The target was Hfq from an Acidobacteriota bacterium, an RNA chaperone of a family that helps small RNAs pair with messenger RNAs. The site spanned helical residues near the N-terminus, parts of the β-strands and the loop running toward the C-terminus.

Target sequence: MSDEQDLQNAYLNRLRREGQRVAVWLVSGKRLVGRVKGHDRFTVLLDLGGSEQLIFKHAMAAISPYREREAPSASV

Starting antibody Fv: VH: DVQLKQSGPGLVQPSQSLSITCTVSGFSLALSGIHWVRQSPGKGLEWLGVISMFDSTVYNAAFISRLTISKDNSKSQVFFKMNSLQANDTGIYYCGRNDEYGQIDYWGQGTSVTVSS VL: DIQMTQTTSSLSASLGDRVTISCRASQDIDDYLNWYQQKPDGTVKLLIYYASYLQSGVPSRFSGSGSGTDYSLTISNLEQEDIATYFCQQTDRFPFTFGGGTKLEIK

Structure prediction before any mutation:
Amino acid sequence: MSDEQDLQNAYLNRLRREGQRVAVWLVSGKRLVGRVKGHDRFTVLLDLGGSEQLIFKHAMAAISPYREREAPSASV
Amino acid sequence: DVQLKQSGPGLVQPSQSLSITCTVSGFSLALSGIHWVRQSPGKGLEWLGVISMFDSTVYNAAFISRLTISKDNSKSQVFFKMNSLQANDTGIYYCGRNDEYGQIDYWGQGTSVTVSS
Amino acid sequence: DIQMTQTTSSLSASLGDRVTISCRASQDIDDYLNWYQQKPDGTVKLLIYYASYLQSGVPSRFSGSGSGTDYSLTISNLEQEDIATYFCQQTDRFPFTFGGGTKLEIK
Repeated sequence: MSDEQDLQNAYLNRLRREGQRVAVWLVSGKRLVGRVKGHDRFTVLLDLGGSEQLIFKHAMAAISPYREREAPSASV
Repeated sequence: DVQLKQSGPGLVQPSQSLSITCTVSGFSLALSGIHWVRQSPGKGLEWLGVISMFDSTVYNAAFISRLTISKDNSKSQVFFKMNSLQANDTGIYYCGRNDEYGQIDYWGQGTSVTVSS
Repeated sequence: DIQMTQTTSSLSASLGDRVTISCRASQDIDDYLNWYQQKPDGTVKLLIYYASYLQSGVPSRFSGSGSGTDYSLTISNLEQEDIATYFCQQTDRFPFTFGGGTKLEIK
């Protein structure tokens, strides 16, 4: 397994273990938000909150942690 | 520290090809996509395309017939090639690192390209 | 394609002023709106991402607001170094698109 693939697997495994929501851009232009449920060499299984979608990695233009928009801080 | 350094020719003859290499440091191309953007007097800033951490590419439809983006993760290099340049392709070409909302959080210094008429 | 419109192409203000630069999308972009600063020498720097989040290292006098189709960049306490052109960009869908820019000058 290449160093590149090892880095990517570690990243996806961390997202899965932490249950963090991710944003996935597809090459088709669609963006999905969900949680990583699993992955293998070619795919990522994404939970969209009541449905699951299997996505080929070659169809993914990007995947990143999804940051919930927070209300502006009223810091004093 | 994150850097994107660009190389390539500044003056190009009409109908020839433009090649720019974006060499990155401080992060891995295995974990980050790279966007290409140009700025021209007639069109302002234009997004040209992106290459993902998974090697997939998305191109702006206006350029897809003459643009190729590729990379070599082991060399930390992204390659931009655009064929058949004309005068209206004159401008500044940038590479930039994709971040979690599709923003470009770090930009290369830009490559000024002049297509002589 | 989503059109991004910055109605004001050029803006003059005095040091210490508060200025607001507007950006409108041709359709809802769900807060996927970023702001960039381009200095006269061509250097480009991210200021604000996802409508209102301040990029690390950017002075707190910069802020972003808006939702849906209408967004704004605000610069409080304008300084000489803020002479630049400011661009908005949507990243809701491909192709990503930029506004035409607003050139800020100090009078």

Structures and binding effects alike came from computation, and none was measured. Numbering was sequential along each chain, without an antibody numbering scheme. Binder residues carry a VH or VL label, and unlabelled residues belong to Hfq. Each design was built on and compared with the incumbent, the best design so far, initially the starting Fv.

The first design made the VH edit S56L in CDR-H2, where the serine had rested against His58 and hydrogen-bonded to the Met60 backbone. The result was a large predicted loss. The leucine reached Val27, His58, Ala59, Met60 and Ala61 but could not form the hydrogen bond, which was probably worth more than the added nonpolar contact.

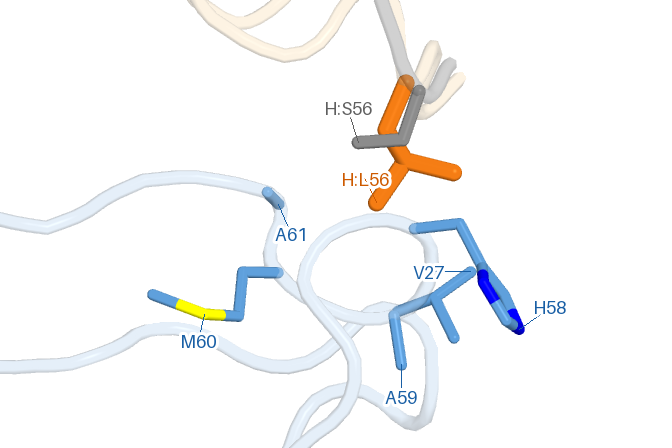
VH S56L beside Val27, His58 and Met60, with the old side chain in gray, the new one in orange and target residues in blue. Only one of the repeated predictions is pictured each time, with dashes for its possible hydrogen bonds; the text follows the consensus of the predictions, so the two can differ.

In CDR-H1, VH L31H replaced a leucine that lay against Leu7, Gln8 and Tyr11 of the N-terminal helix. This design was a poorer predicted binder. The histidine only grazed Leu7, and the backbone of VH Ala30 lost its hydrogen bond to Gln8. A flat, polar ring seemed ill suited to this largely nonpolar patch.

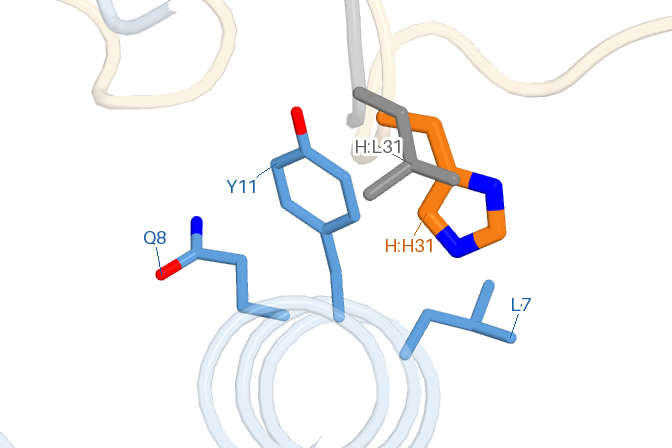
VH L31H with Leu7, Gln8 and Tyr11.

VL Y32F removed the hydroxyl from a CDR-L1 tyrosine that contacted Trp25 and Arg31 and hydrogen-bonded to the latter. It gave a predicted gain, and the design became the incumbent. The phenylalanine kept both neighbours and added Tyr66. In CDR-H3, VH Tyr101 also met Tyr66, while VH Asn98 and the VH Asp99 backbone took over hydrogen bonding to Ser64 from the VH Glu100 backbone. The ring apparently mattered more than the hydroxyl, whose removal may have let the loops settle closer.

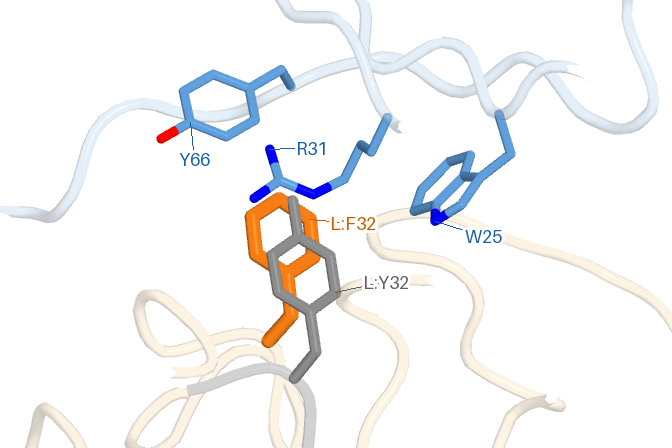
VL Y32F with Trp25, Arg31 and Tyr66.

Next came VL R93Y, at a CDR-L3 arginine that only brushed Gly29. The edit was expected to hurt. The tyrosine made no more contact than the arginine had, while VL Asp92 lost its backbone hydrogen bond to Arg31 and VL Phe94 lost touch with Gly29. The ring may have disturbed its neighbours in the loop.

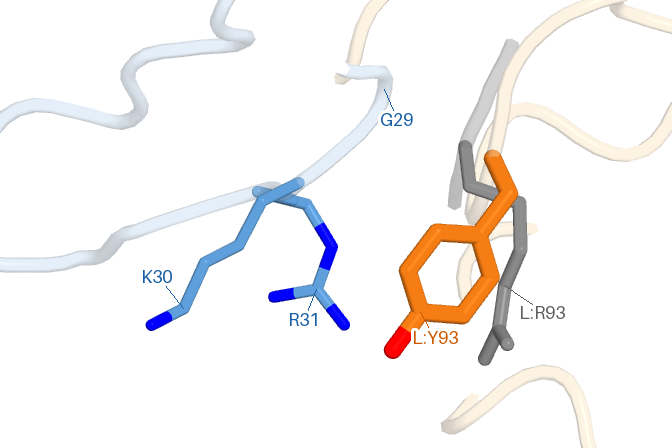
VL R93Y near Gly29, Lys30 and Arg31.

VH F54R and VL Y53W were made together. VH Phe54 had sat among Gln8, Lys57 and Met60, and VL Tyr53, in CDR-L2, had leaned on Arg69 and hydrogen-bonded to the backbone of Glu68, Arg69 and Glu70. The predicted loss was large. The Fv could not be placed reliably, so no new contacts could be read. An arginine beside Lys57 might have been repelled, but the tryptophan's share was unknown.

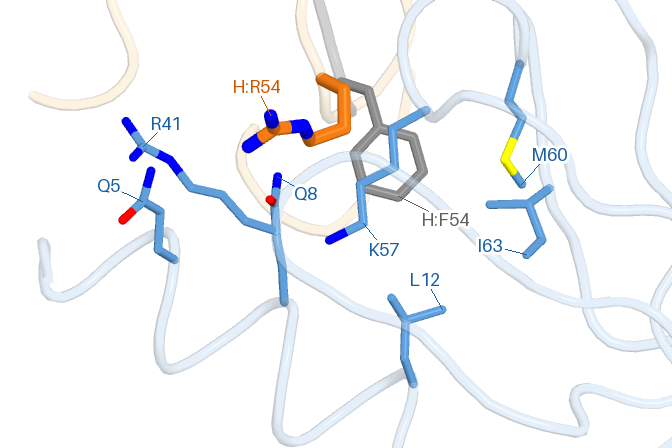
VH F54R, laid onto the earlier design's pose, with Gln8, Lys57, Met60 and Ile63.

Another design paired VL Y53F, at that same backbone-bonding tyrosine, with VL F94I, at a phenylalanine touching Trp25, Gly29 and Ala61. Predicted binding was essentially unchanged, and the incumbent stayed. VL Phe53 lay against Arg67 and Arg69 without the hydrogen bonds. VL Ile94 gave up Ala61 but kept Trp25 and Gly29, forming a backbone-to-backbone hydrogen bond with the glycine. Either both edits were tolerated or their effects cancelled.

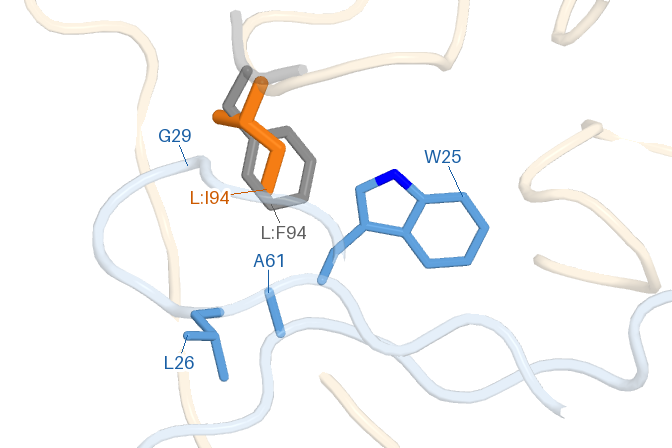
VL F94I with Trp25, Leu26, Gly29 and Ala61.

VH E100W was combined with VL Y53H. The glutamate had contacted Pro65 and formed a salt bridge with Arg67, and the tyrosine had held the backbone from Glu68 to Glu70. Together the edits were expected to hurt. VH Trp100 lay against Pro65 and Arg67, its backbone bonding to Ser64, and VL His53 touched Arg69 and Pro72. Nonpolar contact had replaced several polar interactions, perhaps a poor trade on so charged a loop, though neither edit could be singled out.

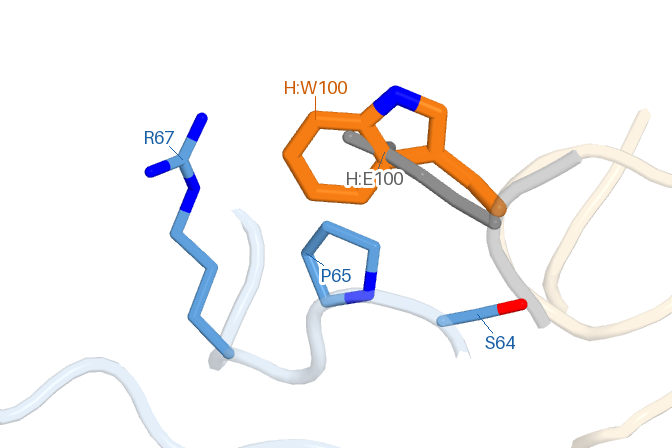
VH E100W with Ser64, Pro65 and Arg67.

VH F54L and VL Y50L each swapped a ring for leucine. The phenylalanine had contacted Gln8, Lys57 and Met60, while the CDR-L2 tyrosine had contacted Tyr66 and Arg69 and hydrogen-bonded to the former. This was a much poorer predicted binder, with no dependable binding geometry. Leucine may have been too small to stand in for one ring or both.

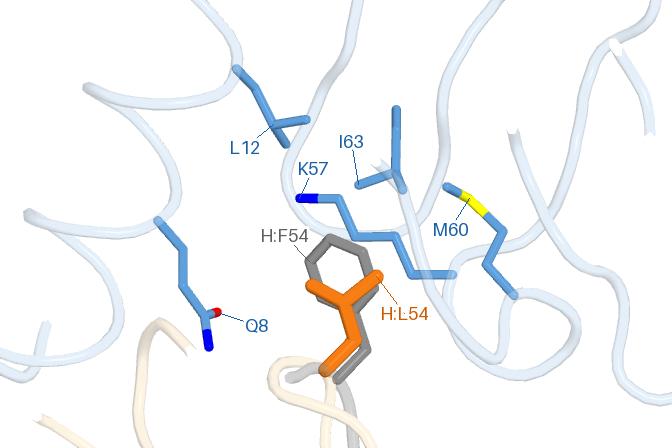
VH F54L with Gln8, Leu12, Lys57, Met60 and Ile63.

The following design carried VH S56I and VH T57W, replacing the serine that touched His58 and bonded to the Met60 backbone, and a threonine that skimmed Val27. A large predicted loss followed. The isoleucine kept only His58, and the tryptophan found no stable partner. VL Phe94 gained a backbone hydrogen bond with Gly29, while VL Tyr50 stopped resting on Tyr66. As with S56L, the missing bond to Met60 was a likely cause, although the tryptophan could have contributed.

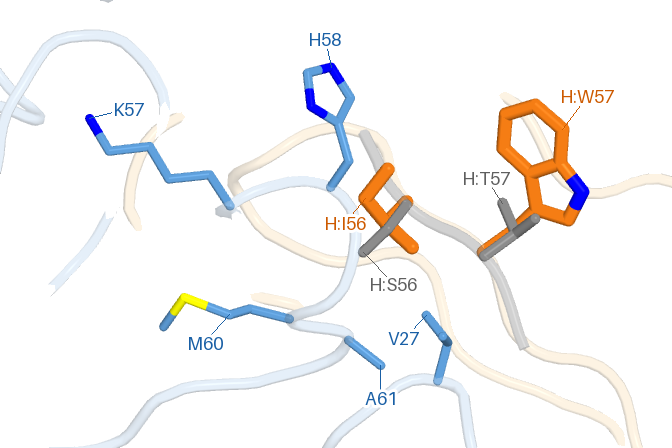
VH S56I and T57W with Val27, Lys57, His58, Met60 and Ala61.

On its own, VH F54Y added a hydroxyl to the ring seated among Gln8, Lys57 and Met60. It produced a predicted loss. The tyrosine kept the same neighbours, but hydrogen bonds disappeared between VH Asn98 and Ser64 and between VL Tyr53 and the Arg69 backbone. The local contacts did not explain this; possibly accommodating the hydroxyl shifted the whole Fv.

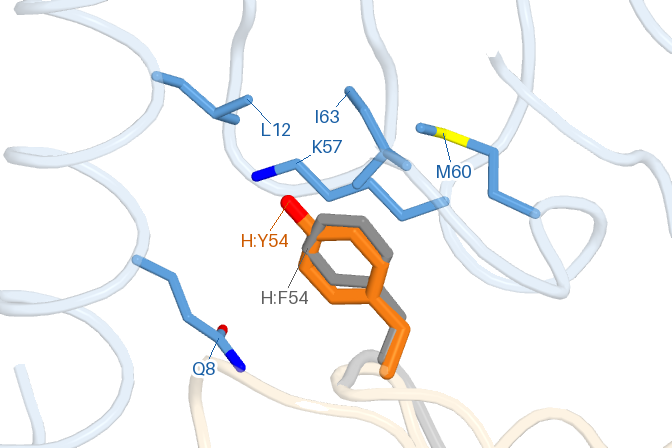
VH F54Y with Gln8, Leu12, Lys57, Met60 and Ile63.

VH E100D shortened the glutamate that contacted Pro65 and paired with Arg67. The design was a better predicted binder and became the incumbent, with VL Y32F retained. The aspartate sat against Ser64 and made no salt bridge. VH Phe54 took over contact with Ile63 from VH Met53, and VH Asn98 and VH Asp99 lost their hydrogen bonds to Ser64. These changes offered no clear explanation, though the shorter side chain may have fitted better. The salt bridge was evidently dispensable.

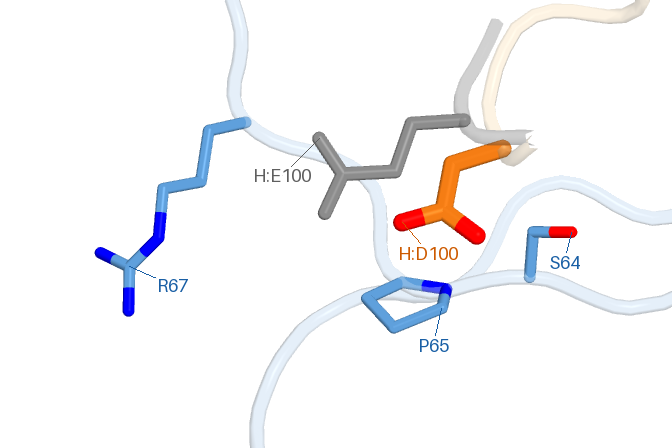
VH E100D with Ser64, Pro65 and Arg67.

VH Y101V and VL Y50R replaced two tyrosines that flanked Tyr66. The VH residue had also hydrogen-bonded to the Arg67 backbone, and the VL residue had bonded to Tyr66 and touched Glu68 and Arg69. The pair was expected to hurt. VH Val101 made only glancing contact with Ser64 and Pro65, while VL Arg50 kept Tyr66 and bonded to the Arg67 backbone. Contacts shifted elsewhere too, with VH Phe54 leaving Ile63 and VL Asp31 leaving Arg69. Dismantling the aromatic cluster around Tyr66 was a plausible cause, with the blame unresolved between the edits.

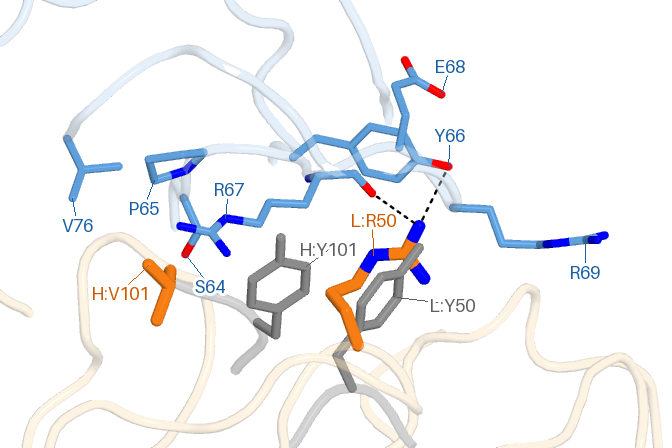
VL Y50R and VH Y101V with the target stretch from Ser64 to Arg69.

VH L31I, at the leucine covering Leu7, Gln8 and Tyr11, was joined by VH D100A, at the aspartate beside Ser64. They brought a large predicted loss. The isoleucine retained only Tyr11, and the alanine bonded to Ser64 through its backbone. VL Asp31 and VL Tyr50 no longer rested on Arg69, although VH contacts with Leu12, Ala61 and Arg67 appeared. Like histidine earlier, isoleucine covered less of the helix, suggesting that leucine's shape mattered, but removing the aspartate could also have been costly.

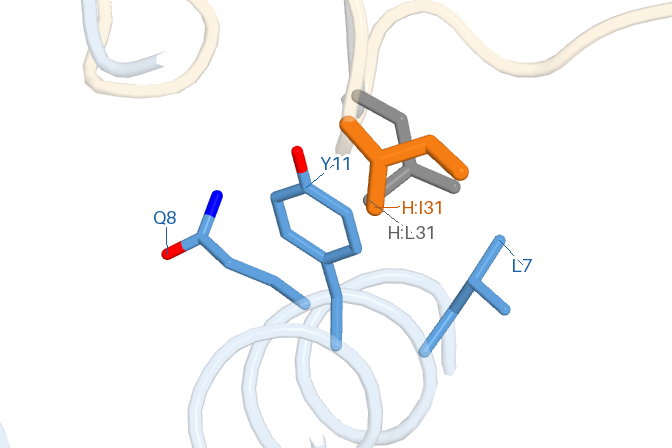
VH L31I with Leu7, Gln8 and Tyr11.

VL R93E reversed the charge of the arginine that just reached Gly29. It made no appreciable difference to predicted binding and was not kept. The glutamate was equally peripheral. Charge seemed unimportant here, so the earlier loss with tyrosine more likely reflected its rigid ring.

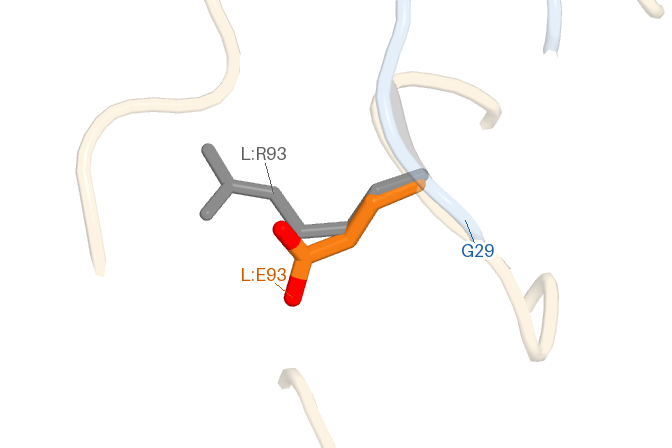
VL R93E beside Gly29.

Next door, VL F94R replaced the phenylalanine touching Trp25, Gly29 and Ala61. The edit was expected to hurt badly, and the Fv had no trustworthy placement. Isoleucine had been accommodated here alongside VL Y53F, so the problem was probably a charge pushed against a nonpolar surface, more than the missing ring.

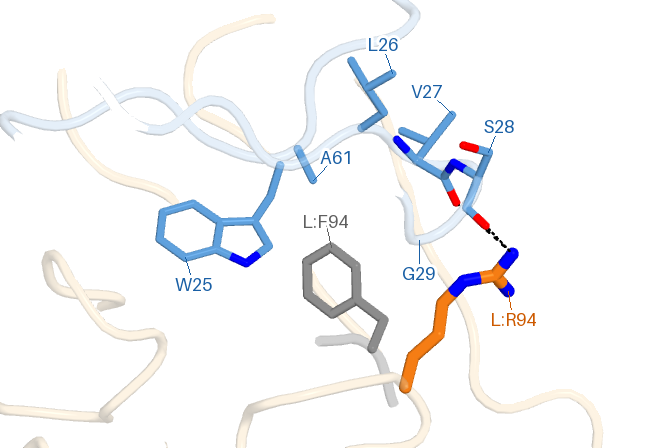
VL F94R with Trp25, Val27, Gly29 and Ala61.

VH G102M and VL Y53R changed a CDR-H3 glycine that scarcely reached Trp25 and a tyrosine that by then only rested on Arg69. The combination gave a predicted gain and became the incumbent. VH Met102 contacted Trp25 and Ala62. VL Arg53 hydrogen-bonded to the backbone of Arg67 and Glu68 and formed a salt bridge with Glu70, despite lying against the like-charged Arg67. Meanwhile VL Thr91 lost a backbone hydrogen bond to Trp25, and VL Phe94 left Trp25 and Ala61. Filling space beside Trp25 and gripping the loop could each have helped, but they were not tested separately.

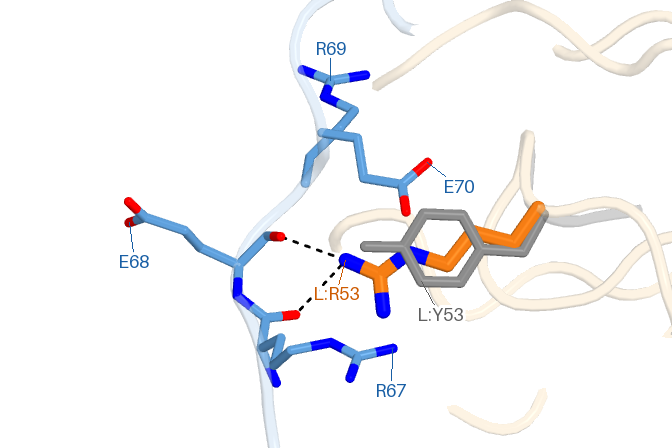
VL Y53R with Arg67, Glu68, Arg69 and Glu70.

That design was the best overall, carrying VH E100D, VH G102M, VL Y32F and VL Y53R. It was a far better predicted binder than the starting Fv, with a confidently modelled interface.

Final Fv: VH: DVQLKQSGPGLVQPSQSLSITCTVSGFSLALSGIHWVRQSPGKGLEWLGVISMFDSTVYNAAFISRLTISKDNSKSQVFFKMNSLQANDTGIYYCGRNDDYMQIDYWGQGTSVTVSS VL: DIQMTQTTSSLSASLGDRVTISCRASQDIDDFLNWYQQKPDGTVKLLIYYASRLQSGVPSRFSGSGSGTDYSLTISNLEQEDIATYFCQQTDRFPFTFGGGTKLEIK

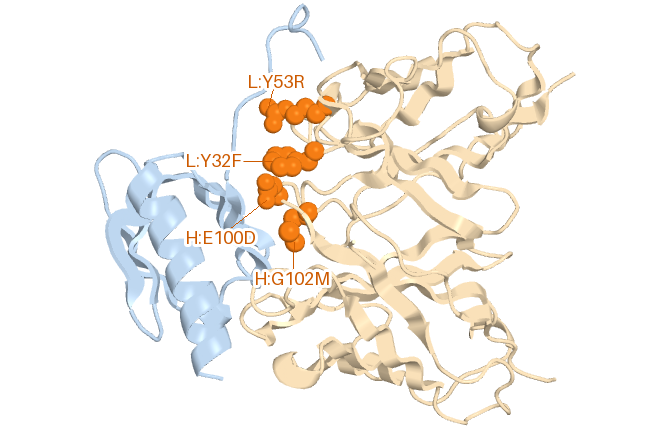
The final complex, with the target in pale blue, the binder in pale orange and side chains that differ from the start as orange spheres.

Along the N-terminal helix and around Met60, the predictions favored the original residues: VH Leu31 over Leu7, Gln8 and Tyr11, VH Phe54 among Gln8, Lys57, Met60 and Ile63, and a small hydrogen-bonding VH Ser56 at the Met60 backbone. Around Trp25 they favored nonpolar side chains, namely VL Phe32 and VL Phe96, and possibly VH Met102, with a hydrophobic residue at VL 94 beside Gly29. Farther along, they favored a short aspartate at VH 100 beside Ser64 and tyrosines at VH 101 and VL 50 around Tyr66, though those tyrosines were changed only in paired edits.

The charged residues were met by opposite charges in the best model: VL Asp30 and VL Asp92 at Arg31, VL Asp31 at Arg69, and VL Arg53 at Glu70, the last supported only together with VH Met102. The predictions argued against bulky hydrophobic residues at VH 56, replacing VH Leu31 or VH Phe54 even with close relatives, tyrosine at VL 93 and arginine at VL 94. On this surface, extra contacts alone did not ensure a predicted gain, and side-chain shape and polarity appeared to count for more.